# Nanobody design against a PaaX family transcriptional regulator

The target is a PaaX family transcriptional regulator from Roseobacteraceae.

Target sequence: MPSDPYSAALNILTATGTQRVWSVLVSVFGDLARHEGEGIDGPVLTALMAEAQIKPEATRVALHRLRNDDWITSVKSGRTSHHSLTRTGRRLSLAASARIYSTPVEAAQGWQLVLLETATSESREQMEAQGFAPLAPRLYIGADTATPPAGTLALPATTAPRWLGAQFEPKDLSQDYAALYERLAALDALKLDAAALSPIQIGVLRSLIVHGWRRLVLKHPDLPPDVYSDAWRGHDCRALVTGLLARLPRPALSALHD

Starting nanobody, numbered sequentially rather than by an antibody scheme: DVQLQASGGGSVQAGGSLRLSCVASQNITDFDQLGWYRQVPGSQRERVALILYNFTDYAGSVEGRFTISRDNAKNSIYLQMNNLKPEDSAVYYCRALGRGEYWGQGTQVTVSS

A model of the two together, with the target as the first chain:
Amino acid sequence: MPSDPYSAALNILTATGTQRVWSVLVSVFGDLARHEGEGIDGPVLTALMAEAQIKPEATRVALHRLRNDDWITSVKSGRTSHHSLTRTGRRLSLAASARIYSTPVEAAQGWQLVLLETATSESREQMEAQGFAPLAPRLYIGADTATPPAGTLALPATTAPRWLGAQFEPKDLSQDYAALYERLAALDALKLDAAALSPIQIGVLRSLIVHGWRRLVLKHPDLPPDVYSDAWRGHDCRALVTGLLARLPRPALSALHD
Amino acid sequence: DVQLQASGGGSVQAGGSLRLSCVASQNITDFDQLGWYRQVPGSQRERVALILYNFTDYAGSVEGRFTISRDNAKNSIYLQMNNLKPEDSAVYYCRALGRGEYWGQGTQVTVSS
């Protein structure tokens, strides 16, 4: 009798060893309060983090770190604080959201090579900001959905030799994806019912799912499945995250504050 | 246990350029954030540039003039600083943030009028 699927889900999501509280909070703000004008009161943050078994003092320390990093800003309203993303925190959270929340259908179906006229540090930064990864000084690879800069030669491609994909499957990342896949599959098997969950419970589950996912999906180019080996679990994780987040619709901020 | 070695500072005339380097003792792909900060005596460190995975952000005072980049094969982080101004004078520190937080020892940048 797993008569409490919520407790089972939390156990799965929190069993990954030591997590940095500030990083979980980045995912909380990025999922629940990403847009301009949105924010979360201190008591709600404390309640969300307490569900993940994070003590109030650890939450306060992590909020202080996020303020020092200019990721969040805080204002007092009576005896409570209200926290929201800064311009920097919001801009970076919005930029990452396309990769984090894209479904398997929305994800890249092909890939491209992009040749630069010249290689400079400025052009490298621009290419990497657009989602391209270097193969050689003037040659980059990226998803077919990425926009190459003006003045470059873009060459679409549909086939890839196995050695090409292997450059984007470092052992550590592949192991982390395999571990995430096992957790997401176990979580999916619980068949969570959002109607049986409070807004705080949905909020913490979503934030922990996004936390585990964003730390991996942002570490590599968004290349289609046929570029990677059969052992690569990144696309399987995307499918599971998509289904899990659809099952756990984002609660309204007003509902979290009730 | 991660060590960051910063270098490339020096003295330059206003309008000049410098390139800072920071070499990590471990694989920089293990970190969530990589950045450059600066500090003038008597002030708190301020963020100059940040890489969050493949996204970058800059302080308003340096946007368009400074470029942060990395070379994963060399475990290195760079800051290209162009069109330097006297107010850019500071000790510059690299930072890597992931499971832990690690700082370089700093490198002095001095910009003359």

All structures and effects on binding here are a prediction model's presumably reasonable guesses, not measurements.

Mutant 1. Y53R, in the binder's CDR2, is predicted to weaken binding greatly. The tyrosine lies against target L218 and K219, whereas with arginine the nanobody cannot be placed reliably. The change probably costs an aromatic packing surface while bringing a positive charge close to target R214, R215 and K219.

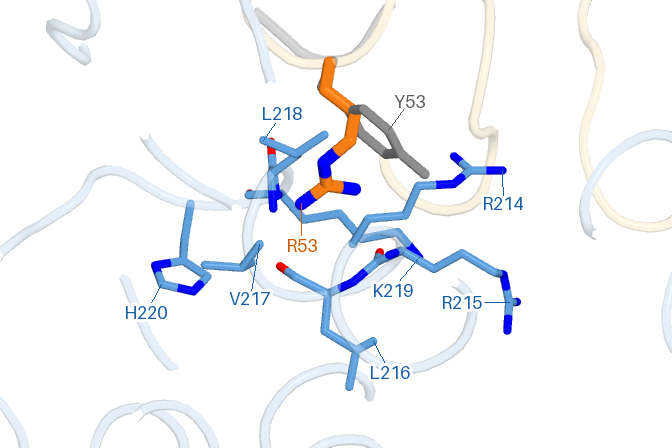
Y53R laid onto the parent's pose near target R214 to H220, with the old side chain gray, the new one orange and target residues blue. The close-ups each come from a single predicted structure, whose polar contacts are dashed; the description keeps to bonds found in a majority of the models.

Mutant 2. Y53G also comes out behind in the prediction. Glycine leaves no side chain to cover target L218 and K219, and the binding pose is again uncertain. Since no charge is added, losing the ring seems costly in itself, though a more flexible loop may contribute. Y53 stays.

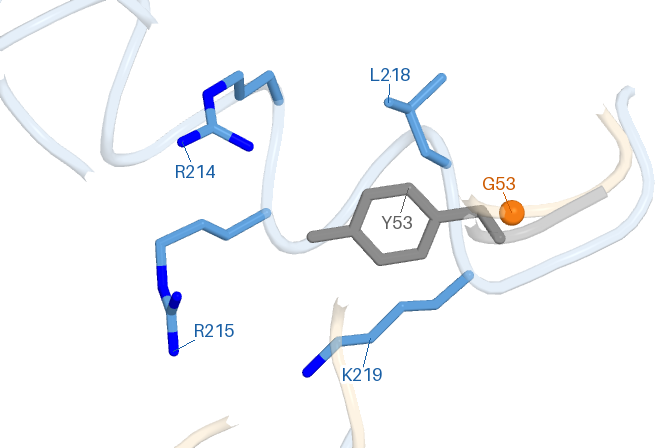
Y53G beside target R214, R215, L218 and K219.

Mutant 3. T56P, in CDR2, is predicted to be beneficial. Threonine makes a backbone hydrogen bond to target R91 and another hydrogen bond to target E125. Proline gives up both and only grazes target L92, while binder D57 stops packing against target R91. These losses do not explain the gain, although proline may hold the backbone in a useful shape. T56P enters the parent sequence.

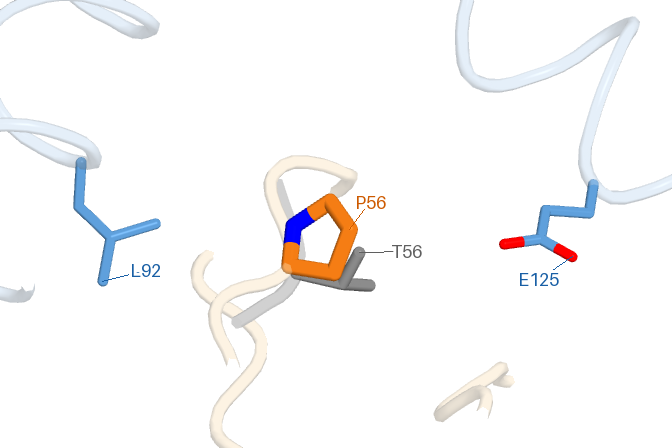
T56P with target L92 and E125.

Mutant 4. G98Y, in CDR3, is predicted to be deleterious. Glycine lightly brushes target R20 and W22, and tyrosine finds no consistent partner despite its size. The loop may need glycine's small size or backbone freedom, and G98 is retained.

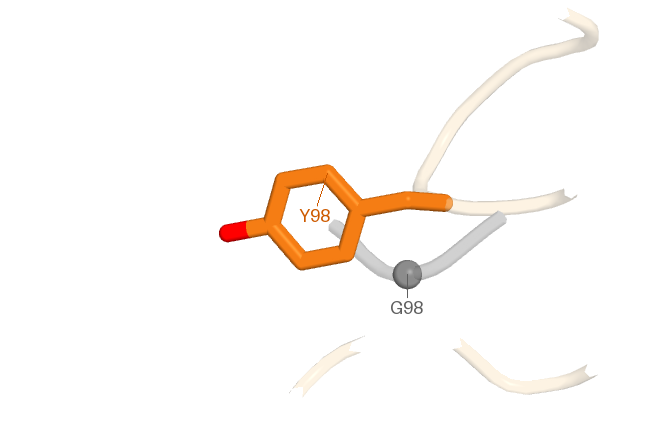
G98Y, with no target residue near enough to be drawn.

Mutant 5. L52F, in CDR2, is predicted to strengthen binding greatly. In the parent sequence, leucine rests on target L92. Phenylalanine keeps that contact and also reaches target V26 and W71, while neighboring binder Y53 gains a hydrogen bond to target R214. The larger, flat ring appears to fill this hydrophobic pocket more completely. The parent sequence now carries L52F/T56P.

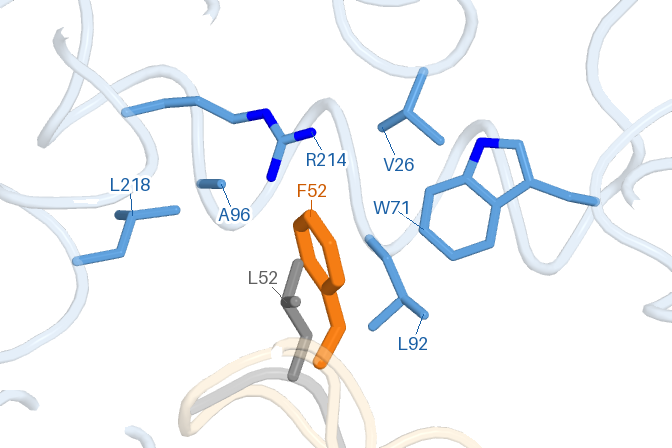
L52F among target V26, W71, L92, A96, R214 and L218.

Mutant 6. R99N, in CDR3, is predicted to be neutral. Arginine only skims target R20, whereas the asparagine forms a backbone hydrogen bond to it. Elsewhere, binder D32 gains a salt bridge to target R215 and binder D57 packs against target R91 again, but binder E63 loses its salt bridge to target R87. These shifts may offset one another, and the change is not kept.

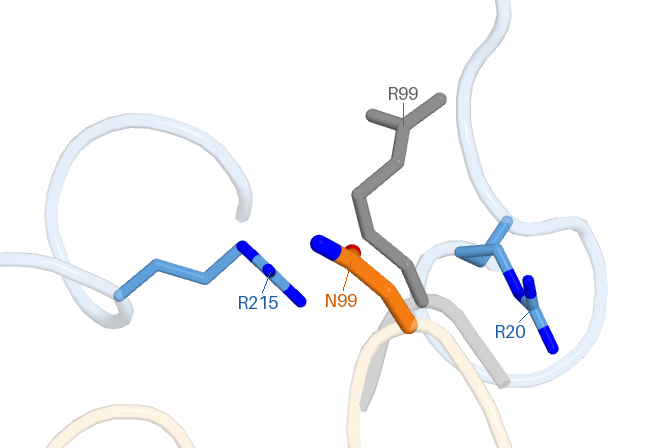
R99N near target R20 and R215.

Mutant 7. L50M, in CDR2, comes out level with the parent sequence in the prediction. Both side chains lean on target L92, suggesting that either hydrophobic residue can serve. Binder R99 gains packing against target R20, while binder F55 loses its contact with target L218 and binder E63 its bridge to target R87. L50 stays.

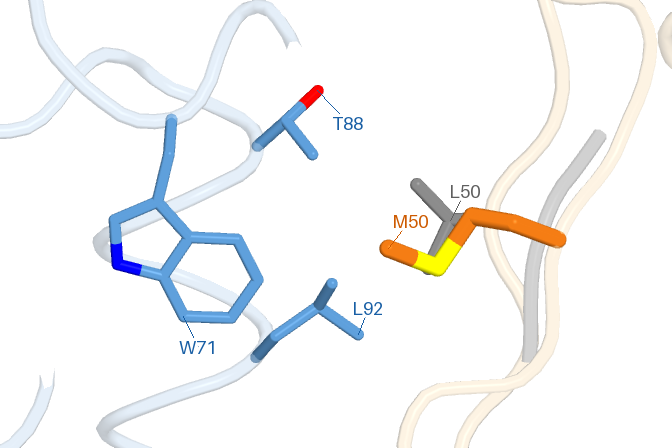
L50M with target W71, T88 and L92.

Mutant 8. F52I falls far behind in the prediction. The ring spanning target V26, W71 and L92 is gone, and no dependable pose emerges. Isoleucine is hydrophobic and matches the size of the original leucine, which does support a pose. Shape therefore seems to matter too, and branching next to the backbone may fit poorly here.

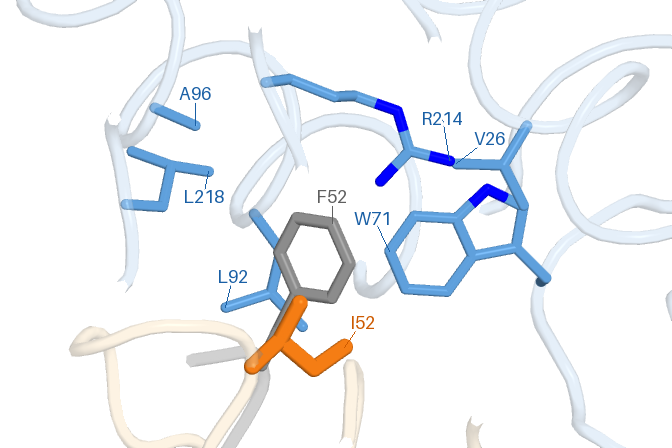
F52I among target V26, W71, L92, A96, R214 and L218.

Mutant 9. R99Y leaves predicted binding about the same. Tyrosine replaces a glancing contact with target R20 with packing and a backbone hydrogen bond, while the bridge from binder E63 to target R87 is lost. With arginine, asparagine and tyrosine faring alike, this side chain seems to contribute little. The parent sequence keeps R99.

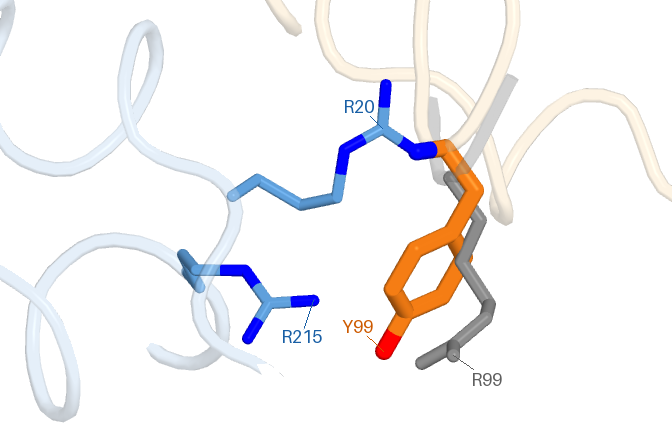
R99Y near target R20 and R215.

Mutant 10. D57E, in CDR2, is neutral in the prediction. Glutamate preserves the salt bridge with target R91 and the packing against target T88 and L92. The hydrogen bond to T88 disappears, as does the bridge from binder E63 to target R87. Keeping the charge and packing appears to be enough, but the extra length brings no advantage, so D57 remains.

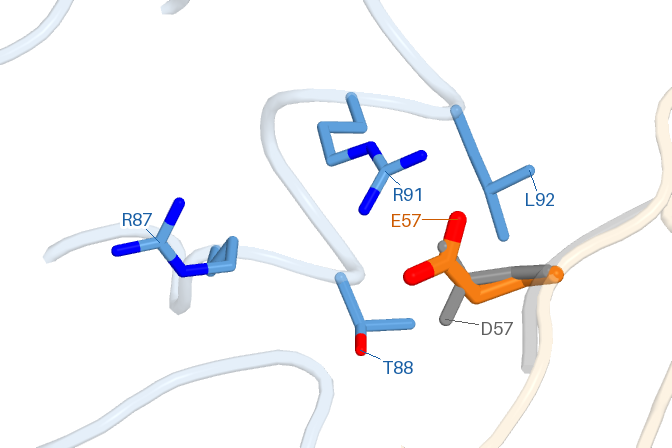
D57E with target R87, T88, R91 and L92.

Mutant 11. F55Y, in CDR2, is predicted to neither strengthen nor weaken binding. Either ring lies over target A95 and A96, although tyrosine loses the contact with target L218. The small alanines probably offer a shallow surface that accepts both aromatics. F55 is retained.

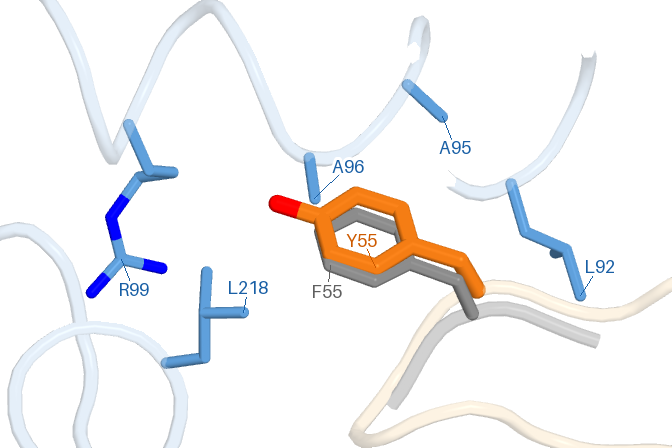
F55Y beside target L92, A95, A96, R99 and L218.

Mutant 12. Y53L is predicted to be strongly deleterious. In the parent sequence, tyrosine now hydrogen bonds to target R214 as well as covering target L218 and K219. With leucine, the complex has no trustworthy arrangement. Taken with the arginine and glycine mutants, this suggests that the site favors tyrosine's ring, and perhaps its hydroxyl, over hydrophobicity alone.

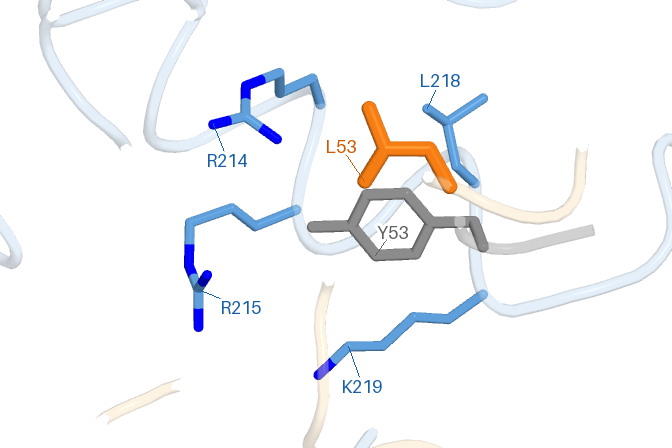
Y53L beside target R214, R215, L218 and K219.

Mutant 13. Q33W, in CDR1, comes out about even in the prediction. Glutamine makes only faint contact with target W22 and W71, whereas tryptophan settles against target D69 and W71. Binder D71 also gains contact with target R124, but binder F55 loses target L218 and binder E63 loses its bridge to target R87. The added bulk seems to trade some contacts for others, and Q33 stays.

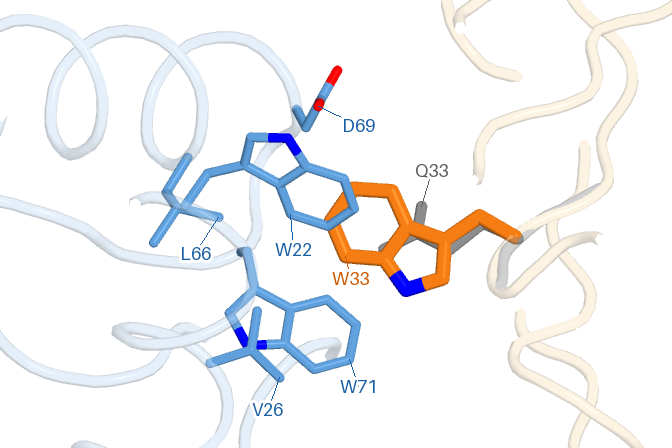
Q33W with target W22, V26, L66, D69 and W71.

Mutant 14. F52T is predicted to weaken binding sharply. Phenylalanine's contacts with target V26, W71 and L92 give way to an uncertain pose. Threonine branches next to the backbone like isoleucine and is smaller and more polar, so it probably leaves the pocket poorly filled. F52 remains.

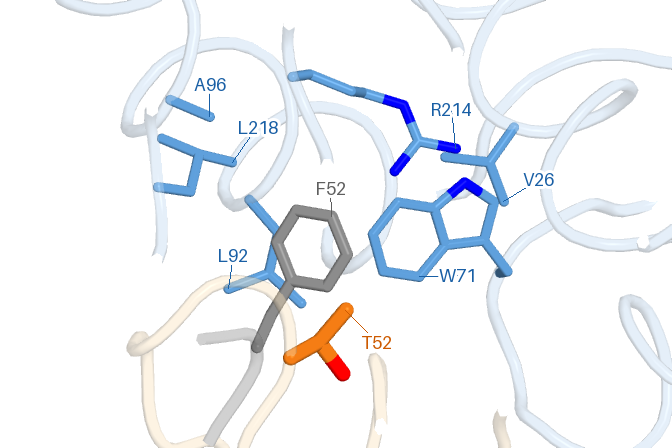
F52T among target V26, W71, L92, A96, R214 and L218.

Mutant 15. D32E, in CDR1, comes out ahead in the prediction. Aspartate lies against target W22 and forms a salt bridge with target R20. Glutamate keeps the W22 contact, exchanges the R20 bridge for bridges to target R214 and R215, and adds a hydrogen bond to target S23. One extra methylene apparently lets the same charge reach a better set of partners. The change joins the parent sequence.

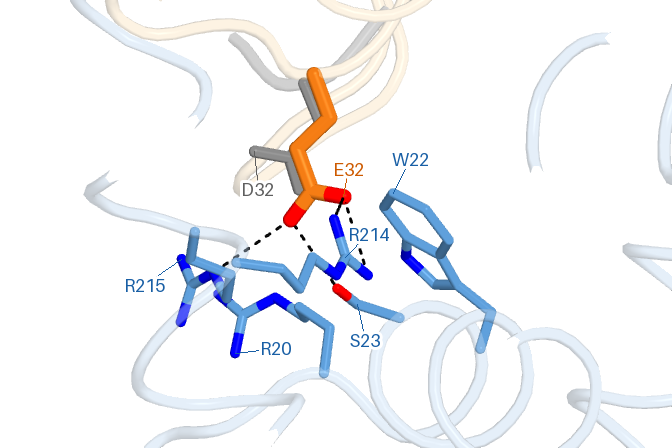
D32E with target R20, W22, S23, R214 and R215.

The best design overall carries D32E/L52F/T56P and is far ahead of the starting nanobody in the prediction, with a confidently modelled interface.

Final sequence: DVQLQASGGGSVQAGGSLRLSCVASQNITDFEQLGWYRQVPGSQRERVALIFYNFPDYAGSVEGRFTISRDNAKNSIYLQMNNLKPEDSAVYYCRALGRGEYWGQGTQVTVSS

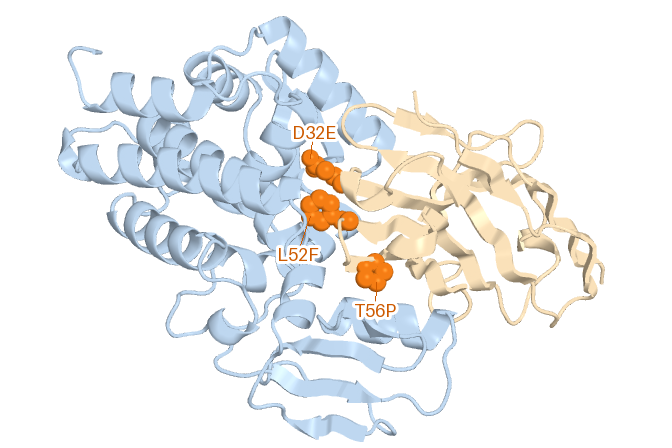
The whole final complex, with the target pale blue, the binder pale orange and the D32E/L52F/T56P side chains as orange spheres.

Against this target, the predictions favor an aromatic core in the binder's CDR2. That means phenylalanine at 52 for the pocket of target V26, W71 and L92, tyrosine at 53 against target R214, L218 and K219, and either ring at 55 over target A95 and A96. Around this core they prefer proline to threonine at 56, and accept leucine or methionine at 50.

Acidic side chains suit the nearby target arginines: glutamate at binder position 32 reaches target R214 and R215, and either acid at 57 pairs with target R91. Binder R47, R95 and E101 form further salt bridges with target D70, D69 and R65, respectively, though no mutant tests their importance.

The predictions disfavor isoleucine or threonine at binder position 52, arginine, glycine or leucine at 53, and tyrosine in place of G98. The extra contacts made by the changes at 33 and 99 bring no predicted gain.